Scientist: How does a small binder cover a helical surface where phenylalanines and leucines lie among arginines, a histidine and small polar residues? The target is an HWE histidine kinase domain-containing protein from Alphaproteobacteria.

Its sequence is: MTAGLVTLSAKASAGSAVFAADFRSRLQALARAHALTMPDDNAAAEPATTFVALLQAILAPHVADDRPRIAIRGCDAPLVGKALTSIALLLHELATNAAKYGALSGSGGRLSIDLAVENGTLRMIWQESNAPHSSPETRREGFGTTLEQAAVSGVQGSLHRDWKADGVSITLEVALRSLVG

The starting 72-residue minibinder is: QAFLYDDVEFEFDRLSAKIKPDSERSEPSESFRDLLRLIRRFAKVFKSAGNIAFLRQLRQLIRFALRYFARQ

The two are predicted to dock like this:
């Protein structure tokens, strides 16, 4: 949550409206993640949130009513504490970029998310396809990129993009211990 | 924890003062007023749940908004 908000210009009313909408969207992402931590009235144990549950919560506003364009597969992982807020904002940035510039911005695009747990590390492969508007030029140096880097650093992970002619493949790797700590 | 709660309130009050319409801004503050309502609502929810990590992130969002308005 750093340079993106700082570098946005306040000179135009349209800029102010964009800022307010972006801020609201991030608040809603935090709220959705927080709802996953609420205890069941009948349960004595602490509620547990998983990476898949958070993905579903973050992606819910982008789910089409007539056909699925989003597939989530693979091994789940627990997700609690400080990592939950960082991962929630990271996934929100990925989803927002997909909706604005990527696979979810058009009618034919698809998003495939594959999760694997190997040697104590969660690996998420976020693949956007059939999205010809995706390119390094649509990646902004502003708020979204800085937030993404801060979130990845906050969980001591790594994030890598591999740009394709018709999409992008994003690989996130985080130690499981960083997701529960 | 009490320090964080007070700090969130302080930062929110500063942001609220920056967003309030004055004679210079006849523009719609509708989206900003809705934003302030959401911030206050979520702050209350996070505080009553004792959810420190979420309160810290909310504080950071408020601080980023304050920097935005400071660079006018």
């Amino acid at each position: 949550m750093t340079a993106g908000l700082v570098t946005l210009s306040a000179k135009a009313s349209a800029g102010s409206a964009v800022f307010a909408a972006d801020f609201r969207s991030r608040l809603q992402a935090l709220a959705r993640a927080h709802a996953l931590t609420m205890p069941d009235d009948n349960a004595a144990a602490e509620p547990a949130t998983t990476f898949v549950a958070l993905l579903q919560a973050i992606l819910a506003p982008h789910v089409a009513d007539d056909r699925p364009r989003i597939a989530i597969r693979g091994c789940d992982a627990p997700l609690v504490g400080k990592a939950l807020t960082s991962i929630a904002l990271l996934l929100h940035e990925l989803a927002t970029n997909a909706a604005k510039y990527g696979a979810l911005s058009g009618s034919g695009g698809r998003l495939s998310i594959d999760l694997a747990v190997e040697n104590g590390t969660l690996r998420m492969i976020w693949q956007e396809s059939n999205a010809p508007h995706s390119s390094p030029e649509t990646r902004r140096e502003g708020f979204g990129t800085t937030l993404e880097q801060a979130a990845v650093s906050g969980v001591q992970g790594s994030l890598h993009r591999d740009w394709k002619a018709d999409g992008v493949s994003i690989t996130l790797e985080v130690a499981l211990r960083s997701l529960v700590g | 924890q009490a320090f964080l709660y007070d700090d969130v309130e302080f930062e929110f009050d500063r942001l609220s003062a920056k967003i309030k319409p004055d004679s210079e801004r006849s523009e719609p503050s509708e989206s900003f007023r809705d934003l302030l309502r959401l911030i206050r609502r979520f702050a209350k929810v996070f505080k009553s749940a004792g959810n420190i990590a979420f309160l810290r992130q909310l504080r950071q969002l408020i601080r980023f908004a304050l920097r935005y308005f400071a660079r006018q």

Colleague: It has to bury nonpolar surface without stranding polar groups, and it starts with helices 2 and 3 against the site. All structures and outcomes here are computed, not measured. Each design is compared with its parent, the best so far.

Scientist: Suppose the binder gets Q60M. What happens to binding?

Colleague: Predicted binding increases greatly, and this becomes the parent. Q60, in helix 3, has no steady target contact, whereas methionine reaches target L147, plausibly extending the hydrophobic interface. Binder Q57 also gains hydrogen bonds to target T85 and S86.

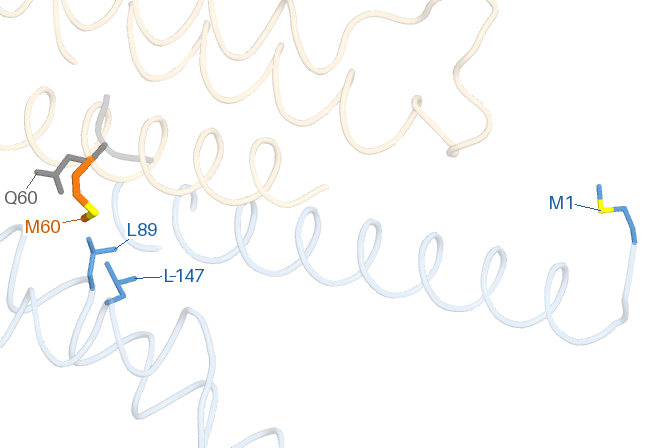
Q60M, with the old side chain gray, the new one orange, and target M1, L89 and L147 blue. These views use one predicted model apiece and draw its polar contacts as dashes; the discussion ignores those that don't recur across predictions.

Scientist: Would N51L/Y68F be a stronger or a weaker candidate?

Colleague: Much weaker, the predictions suggest. The parent's loop residue N51 hydrogen-bonds to target H34, and Y68 in helix 3 rests on target F19. Leucine cannot make that hydrogen bond, but the design has no reliable placement, and neither mutation can be singled out.

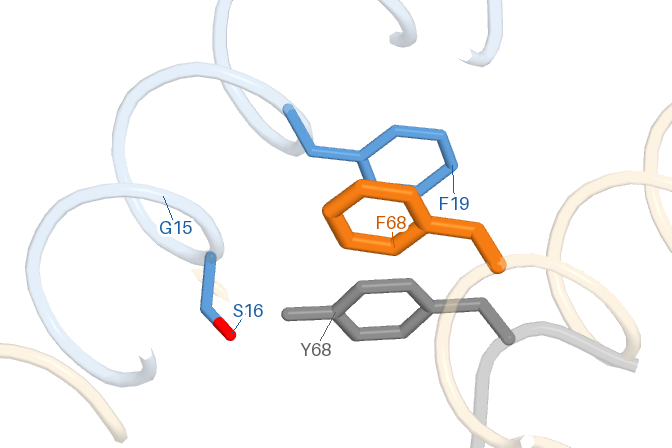
Y68F beside target G15, S16 and F19.

Scientist: How does predicted affinity change with F46H?

Colleague: Predicted affinity falls sharply. F46, in helix 2, lies against target L30 and H34. A smaller, more polar ring may suit that patch poorly, though the complex is too uncertain to show what histidine does.

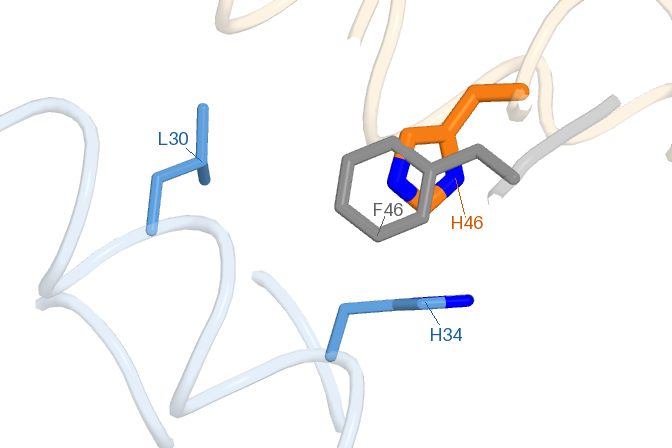
F46H with target L30 and H34.

Scientist: Does A49R/F64V damage binding?

Colleague: It does; modelled binding suffers badly. A49 in helix 2 only grazes target H34, and arginine only grazes target M38. F64 in helix 3 covers target F143, T146 and L147, while valine keeps just F143. That shorter reach is a likely cause, though arginine may contribute.

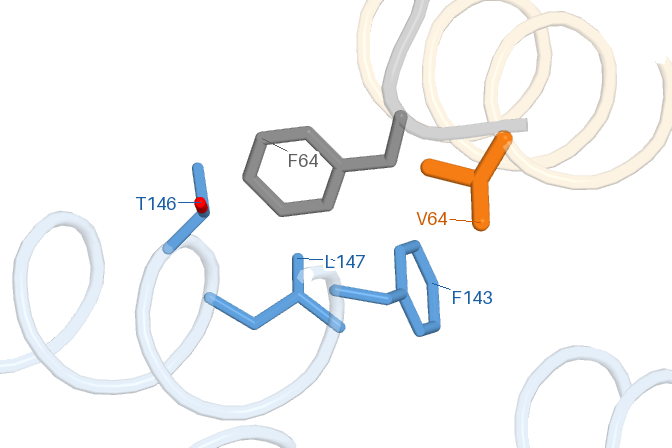
F64V facing target F143, T146 and L147.

Scientist: What is the expected outcome of I39D?

Colleague: Probably much diminished binding. I39, in helix 2, sits against target F23 and L27. With aspartate, no dependable arrangement emerges, presumably because burying a carboxylate against nonpolar side chains strips its water without compensation.

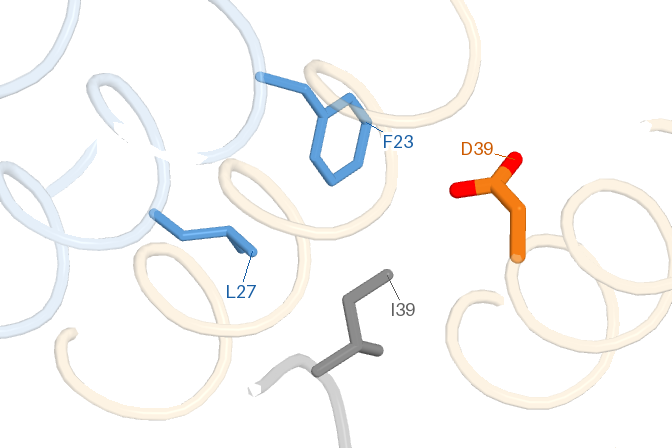
I39D laid onto the parent's pose, with target F23 and L27.

Scientist: What happens with F54D/M60W?

Colleague: Predicted binding decreases steeply. F54, in helix 3, nestles among target L30, A33, H34, T37, L84 and T85; aspartate retains only H34, with a hydrogen bond. Tryptophan keeps methionine's contact with target L147 and adds A150, but the binder shifts and its Q57 loses the hydrogen bond to target T85. Losing the phenyl ring seems costly, although tryptophan's bulk could also matter.

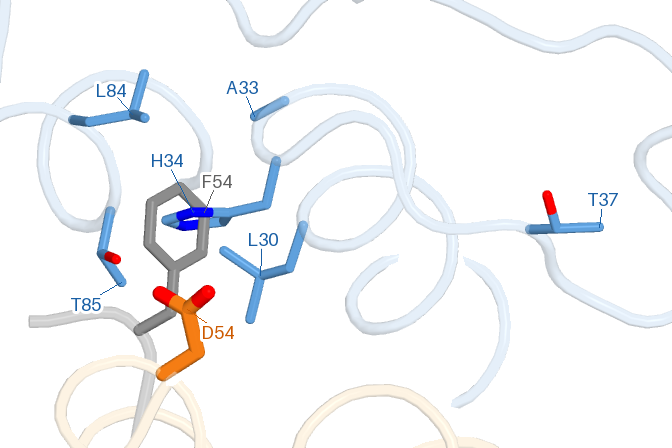
F54D among target L30, A33, H34, T37, L84 and T85.

Scientist: Is A65P a stronger or a weaker candidate?

Colleague: Far weaker, by prediction. A65 fits against target F19 and F23, while the proline design cannot be placed with confidence. Proline lacks the backbone amide hydrogen a helix uses, so it probably distorts helix 3.

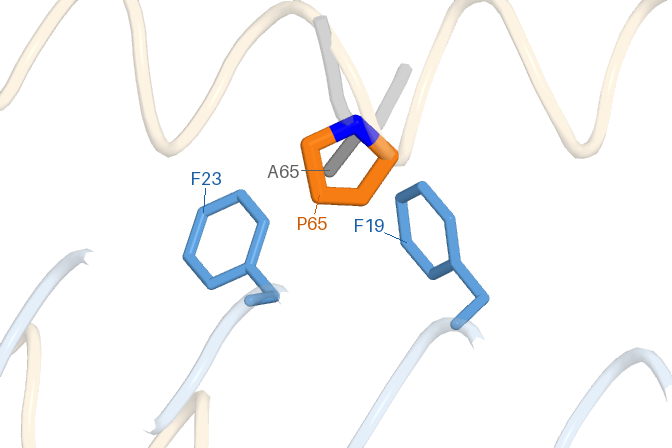
A65P laid onto the parent's pose, with target F19 and F23.

Scientist: Describe the change in predicted affinity from L38E/Y68W.

Colleague: Predicted affinity rises, and both mutations join Q60M in the parent. In helix 2, L38 touches target R24 and L27; glutamate stays against R24 and forms a salt bridge with it. Where Y68 meets target F19, tryptophan's larger ring also covers G15 and S16. Charge pairing, broader packing or both may outweigh binder F54's lost contact with target T37.

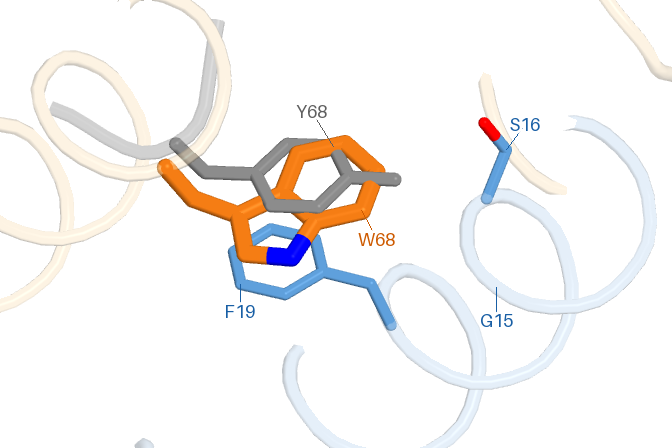
Y68W beside target G15, S16 and F19.

Scientist: Does R25D harm binding?

Colleague: It doesn't; computed binding is about the same, and the parent stays. Neither side chain at this binder loop position steadily touches the target, which probably explains why reversing the charge matters so little.

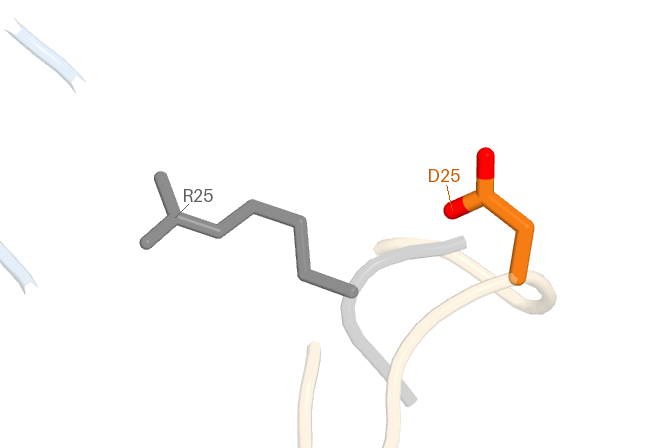
R25D, with the old binder laid onto the new pose and no target residue close enough to draw.

Scientist: What should I expect from L35T/F46S?

Colleague: Greatly diminished binding is expected. L35, in helix 2, lies across target A20, F23 and R24, whereas threonine meets R24 and Q28. Serine gives up F46's contact with target H34 and merely brushes M38. The binder moves and loses its E38 salt bridge. Both replacements are smaller and more polar, so either could loosen the helix's fit.

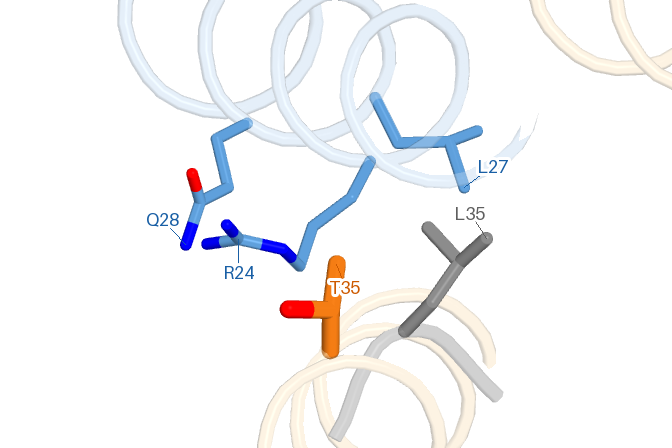
L35T, with the old binder laid onto the new pose, near target R24, L27 and Q28.

Scientist: Suppose L35K goes in. What happens?

Colleague: Predicted binding decreases greatly. Lysine touches target A20 and A21, abandoning leucine's contacts with F23 and R24. The binder repositions, and its F54 loses target A33 and L84. A positive charge is plausibly unwelcome between a phenyl ring and an arginine.

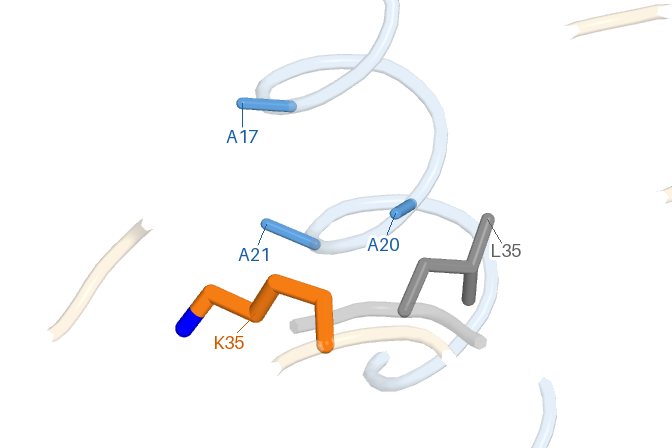
L35K, with the old binder laid onto the new pose, near target A17, A20 and A21.

Scientist: Would D34S/N51E be stronger or weaker?

Colleague: Neither; it looks equivalent in the predictions, so the parent is unchanged. D34 in helix 2 leans on target R24, which serine hardly reaches. Glutamate preserves N51's packing and hydrogen bond with target H34, suggesting that another polar partner can serve there.

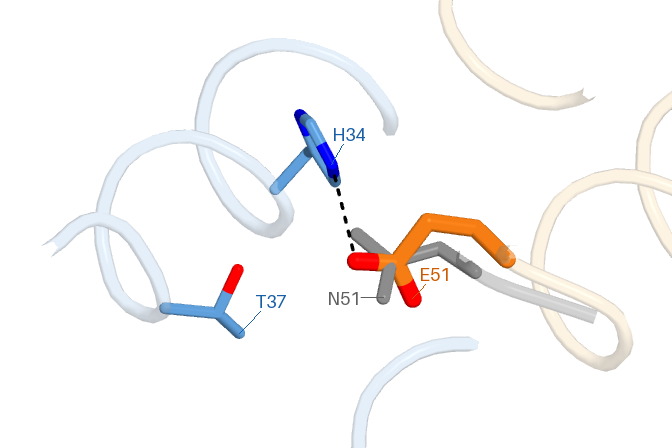
N51E with target H34 and T37.

Scientist: What does L35H do to predicted affinity?

Colleague: It falls a long way. Histidine keeps target A20 and R24 but misses F23. The binder shifts, and its F32, F64 and W68 lose target S16, T146 and G15, respectively. Threonine and lysine also miss F23, so leucine's nonpolar fit against that ring appears important.

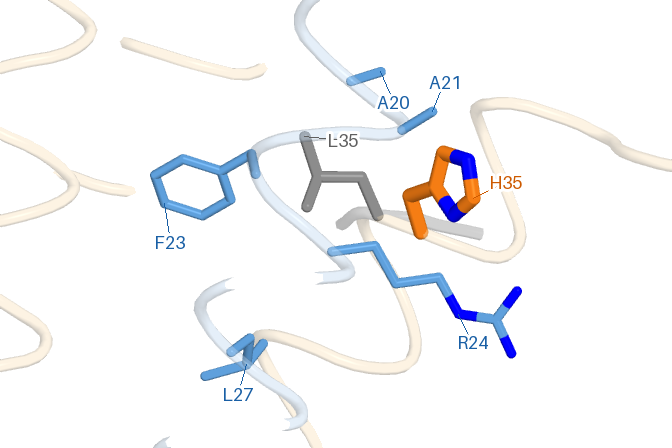
L35H among target A20, A21, F23, R24 and L27.

Scientist: Assess whether L61R/I62M damages binding.

Colleague: It does; predicted binding suffers severely. L61, in helix 3, contacts target F23 and L147. Arginine keeps F23, reaches target F143 and forms a salt bridge with E93, but loses L147 and presses against the target's positive R26. Repulsion and charge burial may outweigh the bridge. Binder position 62 scarcely meets F23 with either side chain, though its effect isn't isolated.

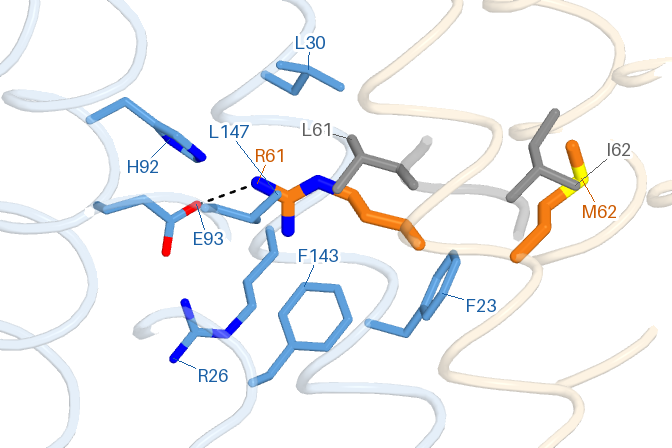
L61R/I62M with target residues including F23, R26, E93, F143 and L147.

Scientist: What is the expected outcome of F64K?

Colleague: Probably much poorer binding. Like valine, lysine holds target F143 but loses T146 and L147, and elsewhere binder F54 trades target L84 for T37 and L89. The patch under binder position 64 seems to prefer a broad nonpolar ring.

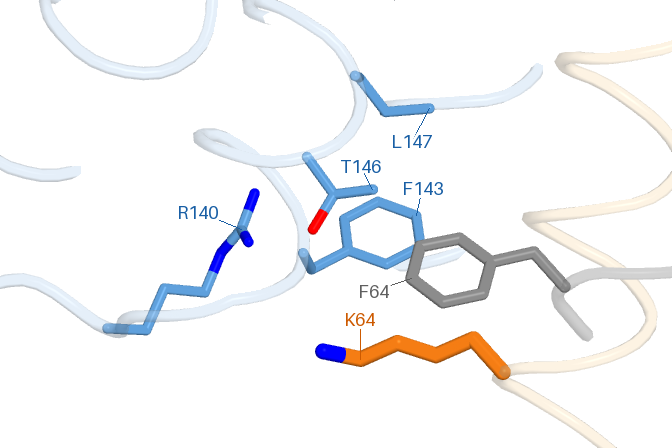
F64K facing target R140, F143, T146 and L147.

Scientist: What happens to binding with F32L/A65I?

Colleague: It is predicted to decrease sharply, with no trustworthy bound structure. In the parent, F32 in helix 2 covers target S16 and A20, and A65 tucks against target F19 and F23. Leucine may cover too little, or isoleucine may crowd those rings; the pair cannot separate these explanations.

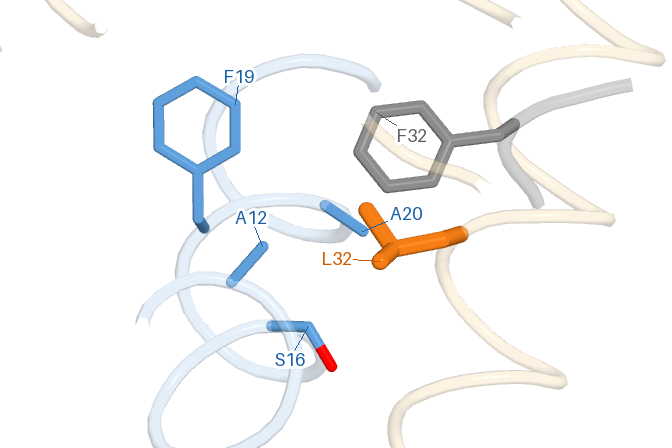
F32L near target A12, S16, F19 and A20.

Scientist: Which design is best overall?

Colleague: The one carrying L38E/Q60M/Y68W, predicted to bind far better than the start, with a confidently modelled interface.

Its sequence is: QAFLYDDVEFEFDRLSAKIKPDSERSEPSESFRDLLREIRRFAKVFKSAGNIAFLRQLRMLIRFALRWFARQ

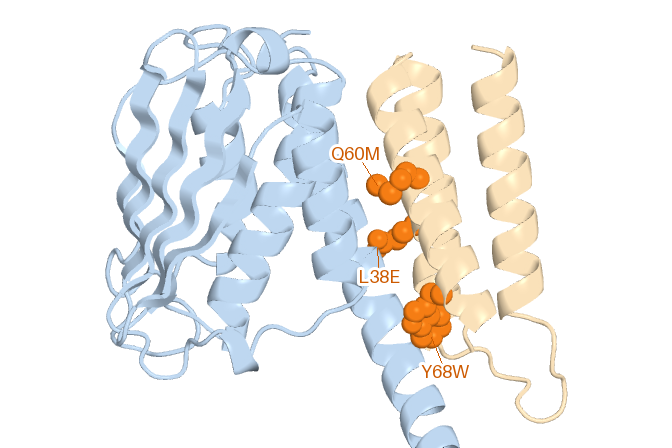
The final complex, with the target pale blue, the binder pale orange, and the changed side chains E38, M60 and W68 as orange spheres.

Scientist: So what does this target want from a binder?

Colleague: The predictions favor a continuous hydrophobic face across helices 2 and 3. Binder L35, I39 and L61 supply aliphatic side chains around target F23, with small A65 alongside. Binder M60 and aromatic F64 cover the patch around target L147, while the rings of binder F46 and F54 meet target H34, and W68 spreads over target G15, S16 and F19.

Polar groups fit where they have partners: binder E38 with target R24, and asparagine or glutamate at binder position 51 with target H34. The evidence for positions 38, 51, 54, 61 and 68 is less direct, since it comes from paired mutations. The predictions argue against proline within helix 3, shrinking the interface's aromatic side chains, and putting charged or polar residues into the hydrophobic face, even where a new salt bridge can form.